Q: What is the target, and where does the binder sit?

A: It is the bacterial UPF0225 protein SAMN05216199_3422. The site spans strands, loops and part of a helix, mixing hydrophobic and charged residues. All structures and binding outcomes here are computed, not measured.

Q: The target sequence is: MTAGAFGKASGPQPCACGSGATYDACCGPLHRGEAVAETAEALMRSRYAAFALGLSDYLLATWHPRTRPATIDLDTALEWVRLEVLDTTGGGRGDSEGEVEFTAHHREDGRRGQLHERSRFVRRGGRWFYLDGVVG

The starting design, a 72-residue helical minibinder, is: MREKIEKEFRKQYKKIKKKYRNLVKNGDKSLTIEDIESFLKFYEENKELLNFGIPYYIILIRDLERYLKKLQ

A model of the two together, with the target as the first chain:
């Protein structure tokens, strides 16, 4: 299942974030504003799914204001096909900071690849925000 | 200042991505060594100022570096 296929399947769609849950049971409520991410990992997964689905407003809204870009240009030639979370540091319900290390799998014009990053998150006012990342 | 660098990077990224993709898909040779070297230099000089979430641009950077190496 790729992010581009969500509109064609019959029945519950697996979430693009790779959690194992359906979209409507995982990132959907976050994207629709019905819930907030309770952990840094949950936010990171929801932002990955948002990149895959082209949800620019969600990405901007969950970006820390200090690091937020003025606009988001998504590379529509890239298909984000799988997320693999490798490690987390902090980022739990009781934390105010967190890091998530992941491999994002992608495809473009039949070519496959992967991208590795360790992302930082901060919690303010009960909400997690993406701060920045370090690319390996 | 950061906004100016981000805007310029996005402009350059889109331009060179289009050329690279045409090369890969269609064999179009409009992408020059000068194009690649200029873009990579801009990236190296400014990379600490770039924050686009998932750093998708690294995919192209690596592809361009590999391609440039094959030409030399």

The first trial makes N51F+R62E in the binder. Asn51, on helix 2, touches target Trp63 and Asp132 and hydrogen-bonds to Tyr130 and the Leu131 backbone. Arg62, on helix 3, grazes the target's C-terminus. Is predicted binding gained or reduced?

A: Reduced, so the start remains the running best. The variant cannot be placed reliably, leaving the cause unclear.

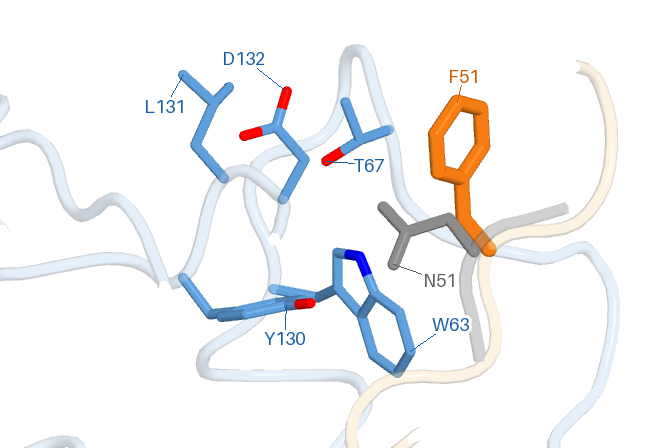
N51F near target Trp63 and Tyr130, with the old side chain gray, the new one orange and target residues blue. In every panel, a dashed line is a polar contact in that particular model; the discussion ignores those that don't recur across predictions.

Q: In E6L+K17N, both on helix 1, Glu6 grazes target Pro69 and Ala70, while Lys17 salt-bridges target Asp75 and Glu108. How does predicted affinity compare with the running best?

A: It falls short, with no dependable pose. Losing the lysine's charge pairs may contribute.

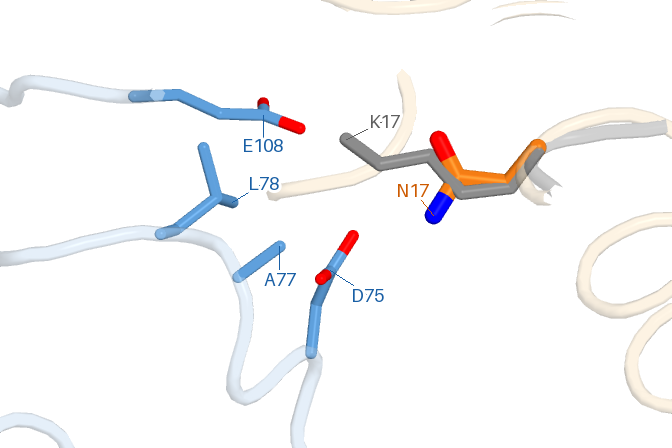
K17N, overlaid on the earlier pose, near target Asp75 and Glu108.

Q: In R2K+I54N, Arg2 hydrogen-bonds to the target's Thr67 backbone, and loop residue Ile54 rests against target Tyr48, Phe51 and Trp80. Does the pair hurt or help?

A: It helps greatly in the prediction and becomes the running best. Lys2 only brushes target Arg66 and Arg68, and Asn54 target Ile72. However, binder Pro55 now meets target Phe51 and Trp80, and binder Glu6 bonds to the target's Ala70 backbone. The binder may be seated better, though neither substitution can be credited alone.

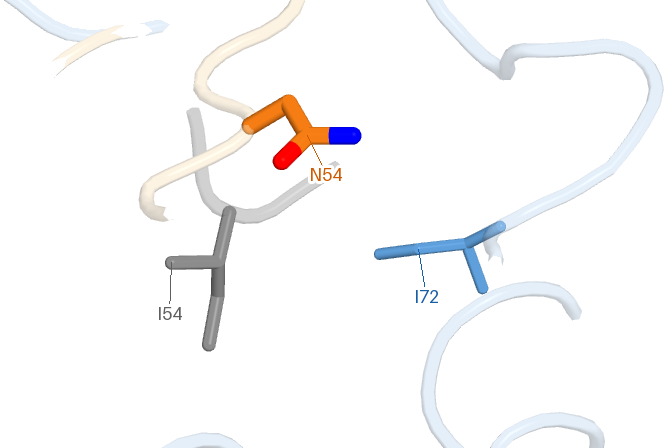
I54N near target Ile72, with the old binder overlaid on the new pose.

Q: Next is M1D+R21K+G53I. Met1 has no steady contact, Arg21 touches target Ala77 and salt-bridges Glu108 and Asp109, and Gly53 skims target Trp63 and Tyr130. Where does the variant stand?

A: Ahead in predicted binding, so these substitutions join R2K+I54N in the running best. Asp1 stays free and Lys21 loses the bridges, but Ile53 reaches target Pro69. Binder Lys25 now pairs with target Asp109, and binder Asn51 bonds to the target's Val135 backbone. The added nonpolar contact may contribute.

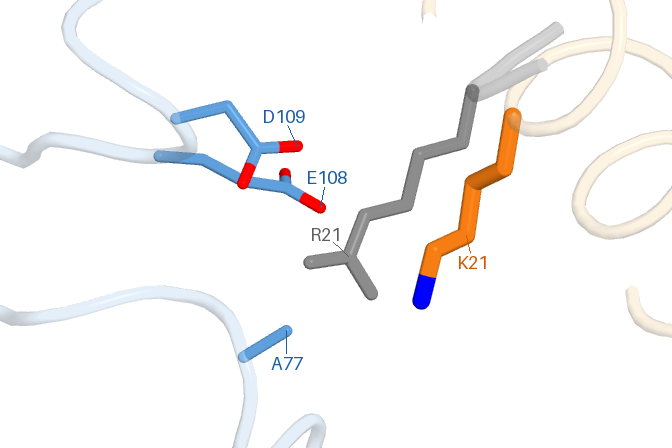
R21K near target Ala77, Glu108 and Asp109.

Q: Consider N54F+Y56Q+R62Q. Asn54 now bonds to the target's Asp73 backbone, and Arg62 to its Gln114 and Gly136 backbones. Tyr56 nestles among target Phe51, Leu74, Asp75, Leu78 and Trp80, hydrogen-bonding to the last. Would you expect this to help?

A: No, it should hinder engagement severely. Phe54 meets target Trp63, Pro69 and Ile72. Gln56 bonds to the target's Asp73 and Asp75 backbones but leaves the aromatic rings, and Gln62 loses the arginine's bonds. The gains apparently cannot cover the losses.

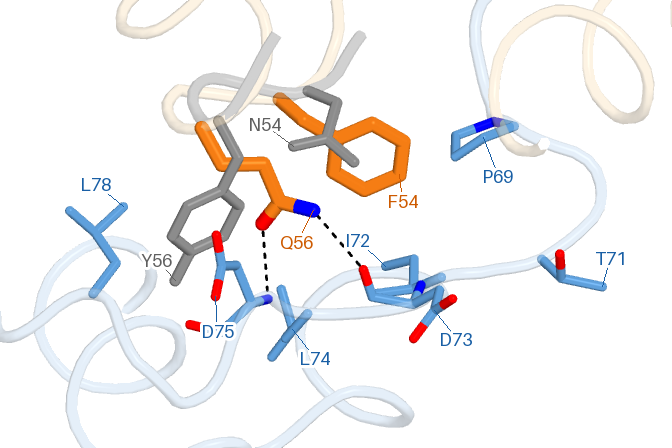
Y56Q and N54F near target Pro69, Ile72, Asp73 and Asp75.

Q: In N51H+I59V+R62Q, Asn51 and Arg62 hold those backbone bonds, and Ile59 lies against target Leu78, Trp80 and His106. True or false: this would outperform the running best.

A: False, it is predicted to underperform. His51 bonds to the target's Gly133 backbone instead, Val59 misses target Trp80, and Gln62 makes only glancing contact. Shorter side chains at 59 and 62 may lack the reach.

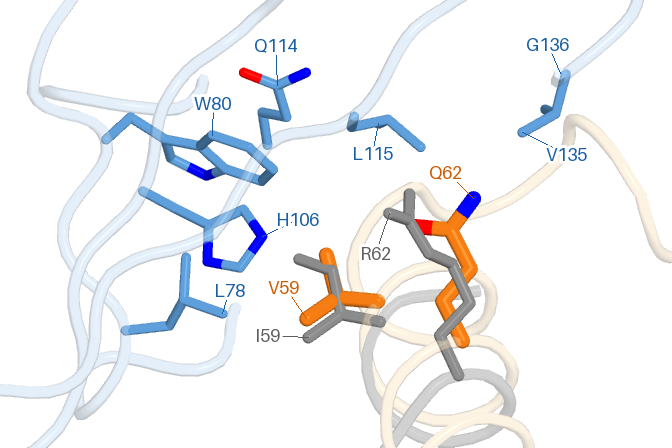
I59V and R62Q near target Leu78, Trp80, His106 and Gln114.

Q: In R10H+K21I+D63E, Arg10 hydrogen-bonds to target Thr71, Lys21 grazes target Ala77 and Glu108, and Asp63 has no steady partner. Is binding gained or reduced?

A: Neither, the prediction is about unchanged, and the running best stays. His10 bonds to target Asp73, Ile21 remains peripheral, and Glu63 salt-bridges target Arg111. These polar contacts may roughly replace what is lost.

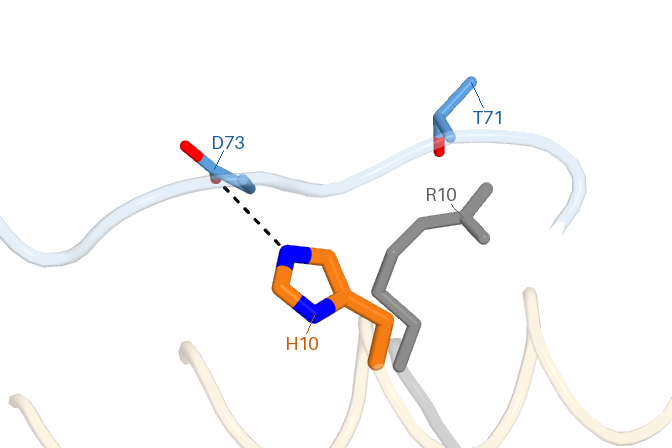
R10H near target Thr71 and Asp73.

Q: In K15N+I53V+P55H, Lys15 lacks a steady contact, Ile53 touches target Pro69, and Pro55 sits against target Phe51 and Trp80. How does affinity compare?

A: It is predicted to fall far short. Asn15 stays free and Val53 keeps target Pro69, but His55 abandons the rings for target Leu115 and a hydrogen bond to Glu117. Compact, rigid proline may seat the start of helix 3 better.

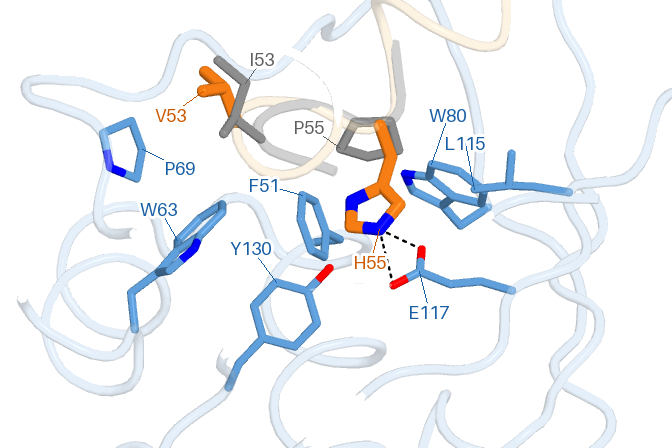
P55H and I53V near target Phe51, Pro69, Trp80 and Glu117.

Q: P55H+Y56Q replaces neighbors that both touch target Phe51 and Trp80. Does it hurt or help?

A: It hurts predicted binding badly. Gln56 loses both rings, while His55 keeps them and bonds to target Glu117. Merely touching the rings from position 55 seems insufficient.

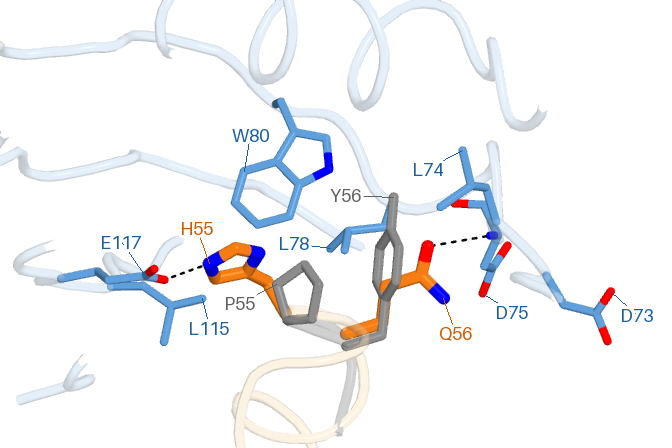
Y56Q and P55H near target Asp75, Trp80 and Glu117.

Q: In K2F+Y13F+R62H, Lys2 bonds to the target's Arg66 backbone, Tyr13 skims its Asp75, and Arg62 holds its Gln114 and Gly136. Where does this stand?

A: Far behind in the prediction. Neither phenylalanine finds a steady partner, and His62 only brushes target Gln114. Lost backbone hydrogen bonds are a plausible cause.

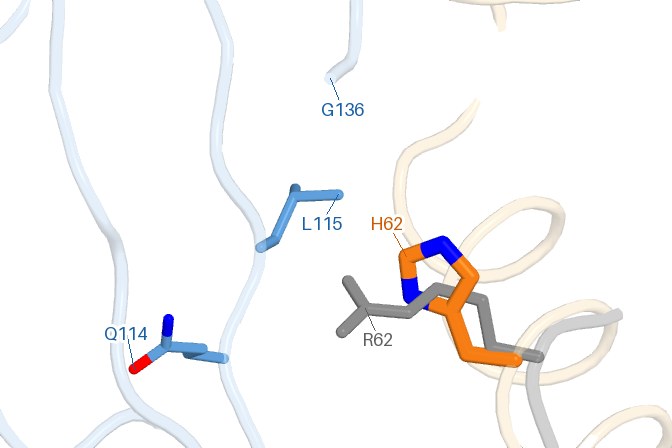
R62H near target Gln114, Leu115 and Gly136.

Q: N51Y+I53Y replaces the binder's contacts with target Val135 and Pro69, respectively. Would you expect better engagement?

A: No, it should be much poorer. Both tyrosines hardly touch the target, and binder Phe52, between them, loses target Thr67, Asp132 and Gly133. The added bulk probably displaces the end of helix 2.

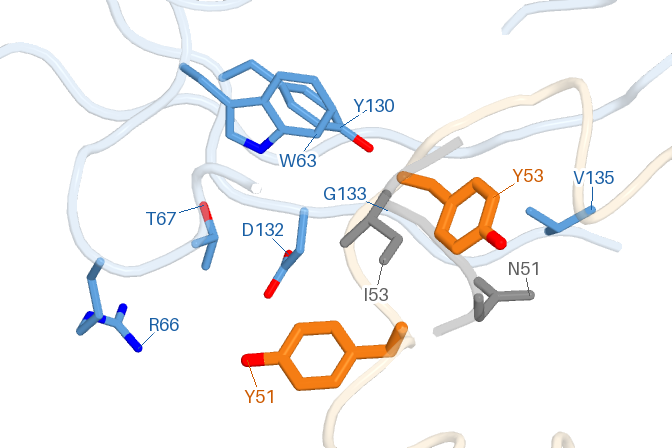
I53Y and N51Y near target Trp63, Arg66, Thr67 and Tyr130.

Q: In K14R+F52Y, Lys14 salt-bridges target Asp73, and Phe52 lies against target Thr67, Tyr130, Asp132 and Gly133. True or false: this would beat the running best.

A: False, it is predicted to do worse, although both residues keep their partners. Binder Asp63 comes near the like-charged target Glu108, but the contacts offer no clear explanation.

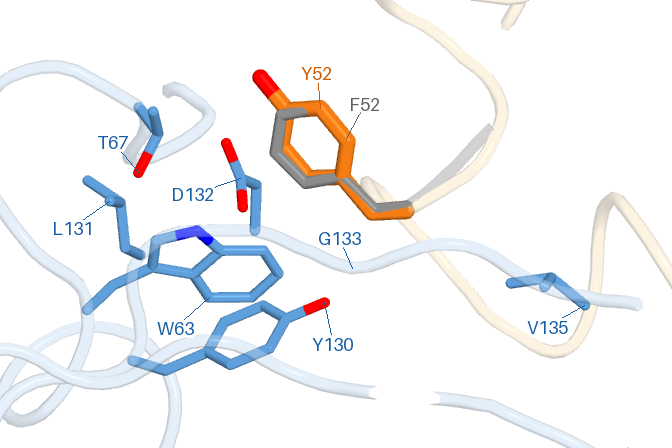
F52Y near target Thr67, Tyr130 and Asp132.

Q: In Y56T+I58T, Tyr56 fills the patch around target Trp80, and Ile58 rests on target Leu115 and Val135. Is binding gained or reduced?

A: Sharply reduced in the prediction, with no trustworthy pose. Small, polar threonines probably cover these hydrophobic surfaces poorly.

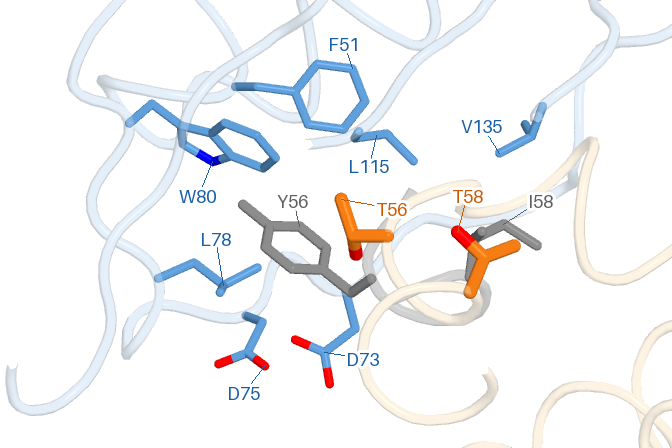
Y56T and I58T near target Trp80, Leu115 and Val135.

Q: In K25E+Y56Q+D63R, Lys25 pairs with target Asp109, Tyr56 occupies that same patch, and Asp63 is unpartnered. How does affinity compare?

A: It is predicted to match the running best closely, without replacing it. Glu25 faces a like charge in target Asp109, and Arg63 salt-bridges target Glu108, though near Arg111. Gln56 bonds to the target's Asp73 and Asp75 backbones and retains its Leu74 and Leu78. The new polar contacts may offset the lost ring.

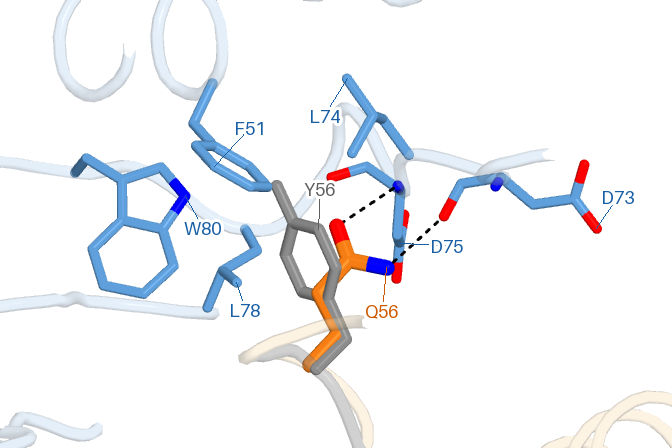
Y56Q near target Asp73, Asp75, Leu78 and Trp80.

Q: In K21R+K29P+I53G, Lys21 grazes target Ala77 and Glu108, loop residue Lys29 has no steady contact, and Ile53 touches target Pro69. Does this hurt or help?

A: It hurts modelled binding. Arg21 regains its bridges to target Glu108 and Asp109, and Pro29 stays free. But Gly53 loses target Pro69 and binder Asn51 loses target Val135, which may matter more.

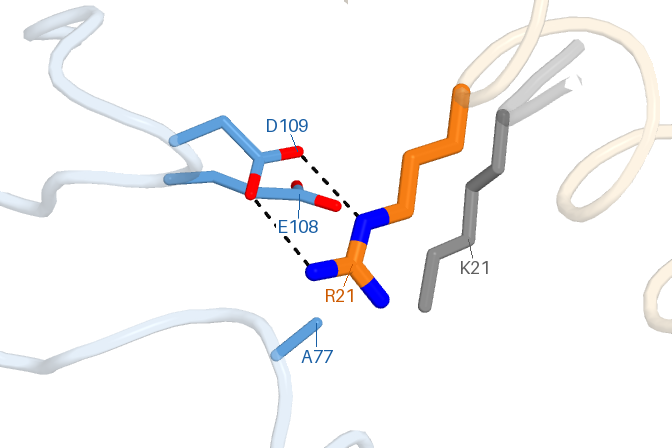
K21R near target Ala77, Glu108 and Asp109.

Q: In E6R+N51F, Glu6 skims target Pro69 and Ala70, and Asn51 bonds to target Val135. Where does this stand?

A: Far behind in predicted binding. Arg6 makes only light contact. Phe51 rests on target Gly133 and Val134, but its side chain cannot hydrogen-bond, a likely part of the cost.

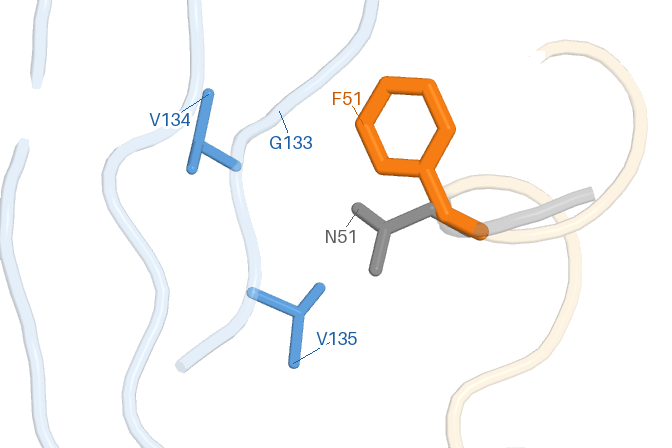
N51F near target Gly133, Val134 and Val135.

Q: In E37K+I53G, Glu37 on helix 2 has no steady partner, and Ile53 touches target Pro69. Would you expect this to help?

A: No, it should hinder engagement. Lys37 stays free, Gly53 loses target Pro69, and binder Asn51 again releases target Val135. This suggests that isoleucine helps position the whole helix end.

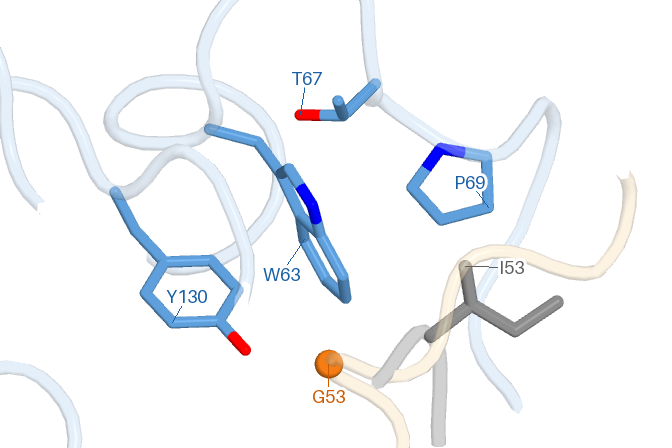
I53G near target Trp63, Pro69 and Tyr130.

Q: In K14T+K17N+P55I, the lysines pair with target Asp73, Asp75 and Glu108, and Pro55 meets target Phe51 and Trp80. True or false: this would outperform the running best.

A: False, it is predicted to do far worse and cannot be placed with confidence. Losing the salt bridges, the proline's shape or both could be responsible.

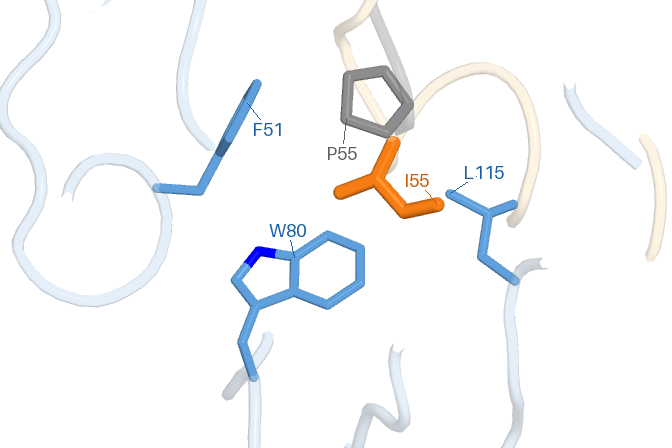
P55I, overlaid on the earlier pose, near target Phe51, Trp80 and Leu115.

Q: In N54R+P55Y+R62I, Asn54 and Arg62 bond to the target's backbone, and Pro55 touches its aromatic rings. Is binding gained or reduced?

A: Greatly reduced in the prediction, with no reliable pose. Larger residues may crowd the turn into helix 3, and isoleucine cannot supply arginine's hydrogen bonds.

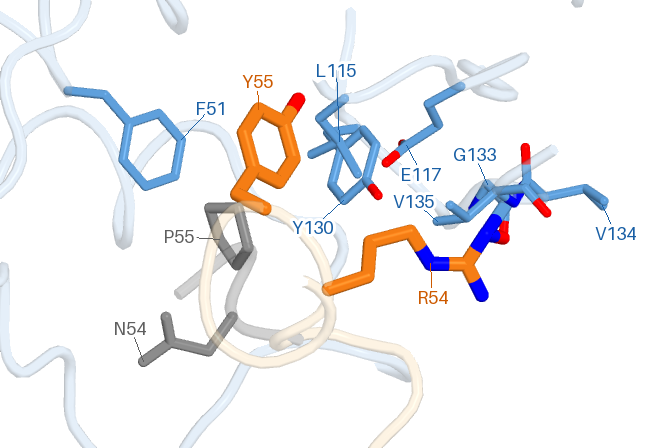
P55Y and N54R near target Phe51, Leu115, Glu117 and Tyr130.

Q: Which design is best overall?

A: The fourth trial's, carrying M1D+R2K+R21K+G53I+I54N. It is predicted to bind far better than the start, with a confidently modelled interface.

Its sequence is: DKEKIEKEFRKQYKKIKKKYKNLVKNGDKSLTIEDIESFLKFYEENKELLNFINPYYIILIRDLERYLKKLQ

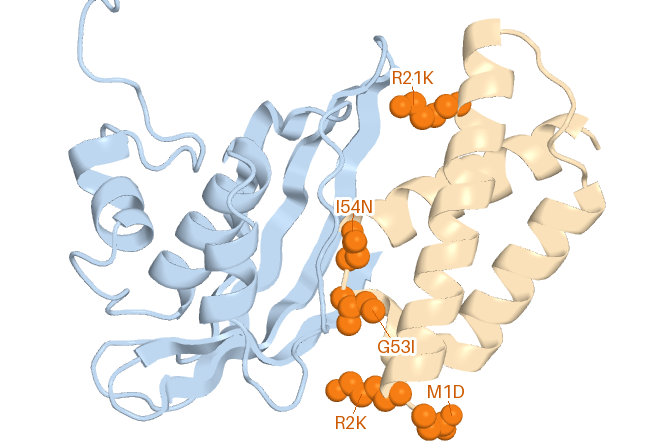
The final complex, with the target pale blue, the binder pale orange and side chains that differ from the start as orange spheres.

Q: What does this target want from a binder?

A: The predictions favor a hydrophobic face on helix 3. Binder Pro55 and Tyr56 cover target Phe51 and Trp80, binder Ile58 meets target Leu115 and Val135, and binder Ile59 meets target Leu78, Trp80 and His106. On helix 2, binder Phe52 and Ile53 extend the packing to target Tyr130 and Pro69.

Around that face, they favor hydrogen bonds to the target's backbone from small amides at binder positions 51 and 54, lysine at 2 and arginine at 62. Binder lysines at 14, 17 and 25 complement the target's acidic Asp73, Asp75, Glu108 and Asp109.

They disfavor rings at binder position 51, glycine or tyrosine at 53, threonines at 56 and 58, and replacing Lys17, Pro55 or Arg62. Glutamine at 56 ties only alongside K25E+D63R. Because the substitutions come in groups, each single-position preference remains an inference.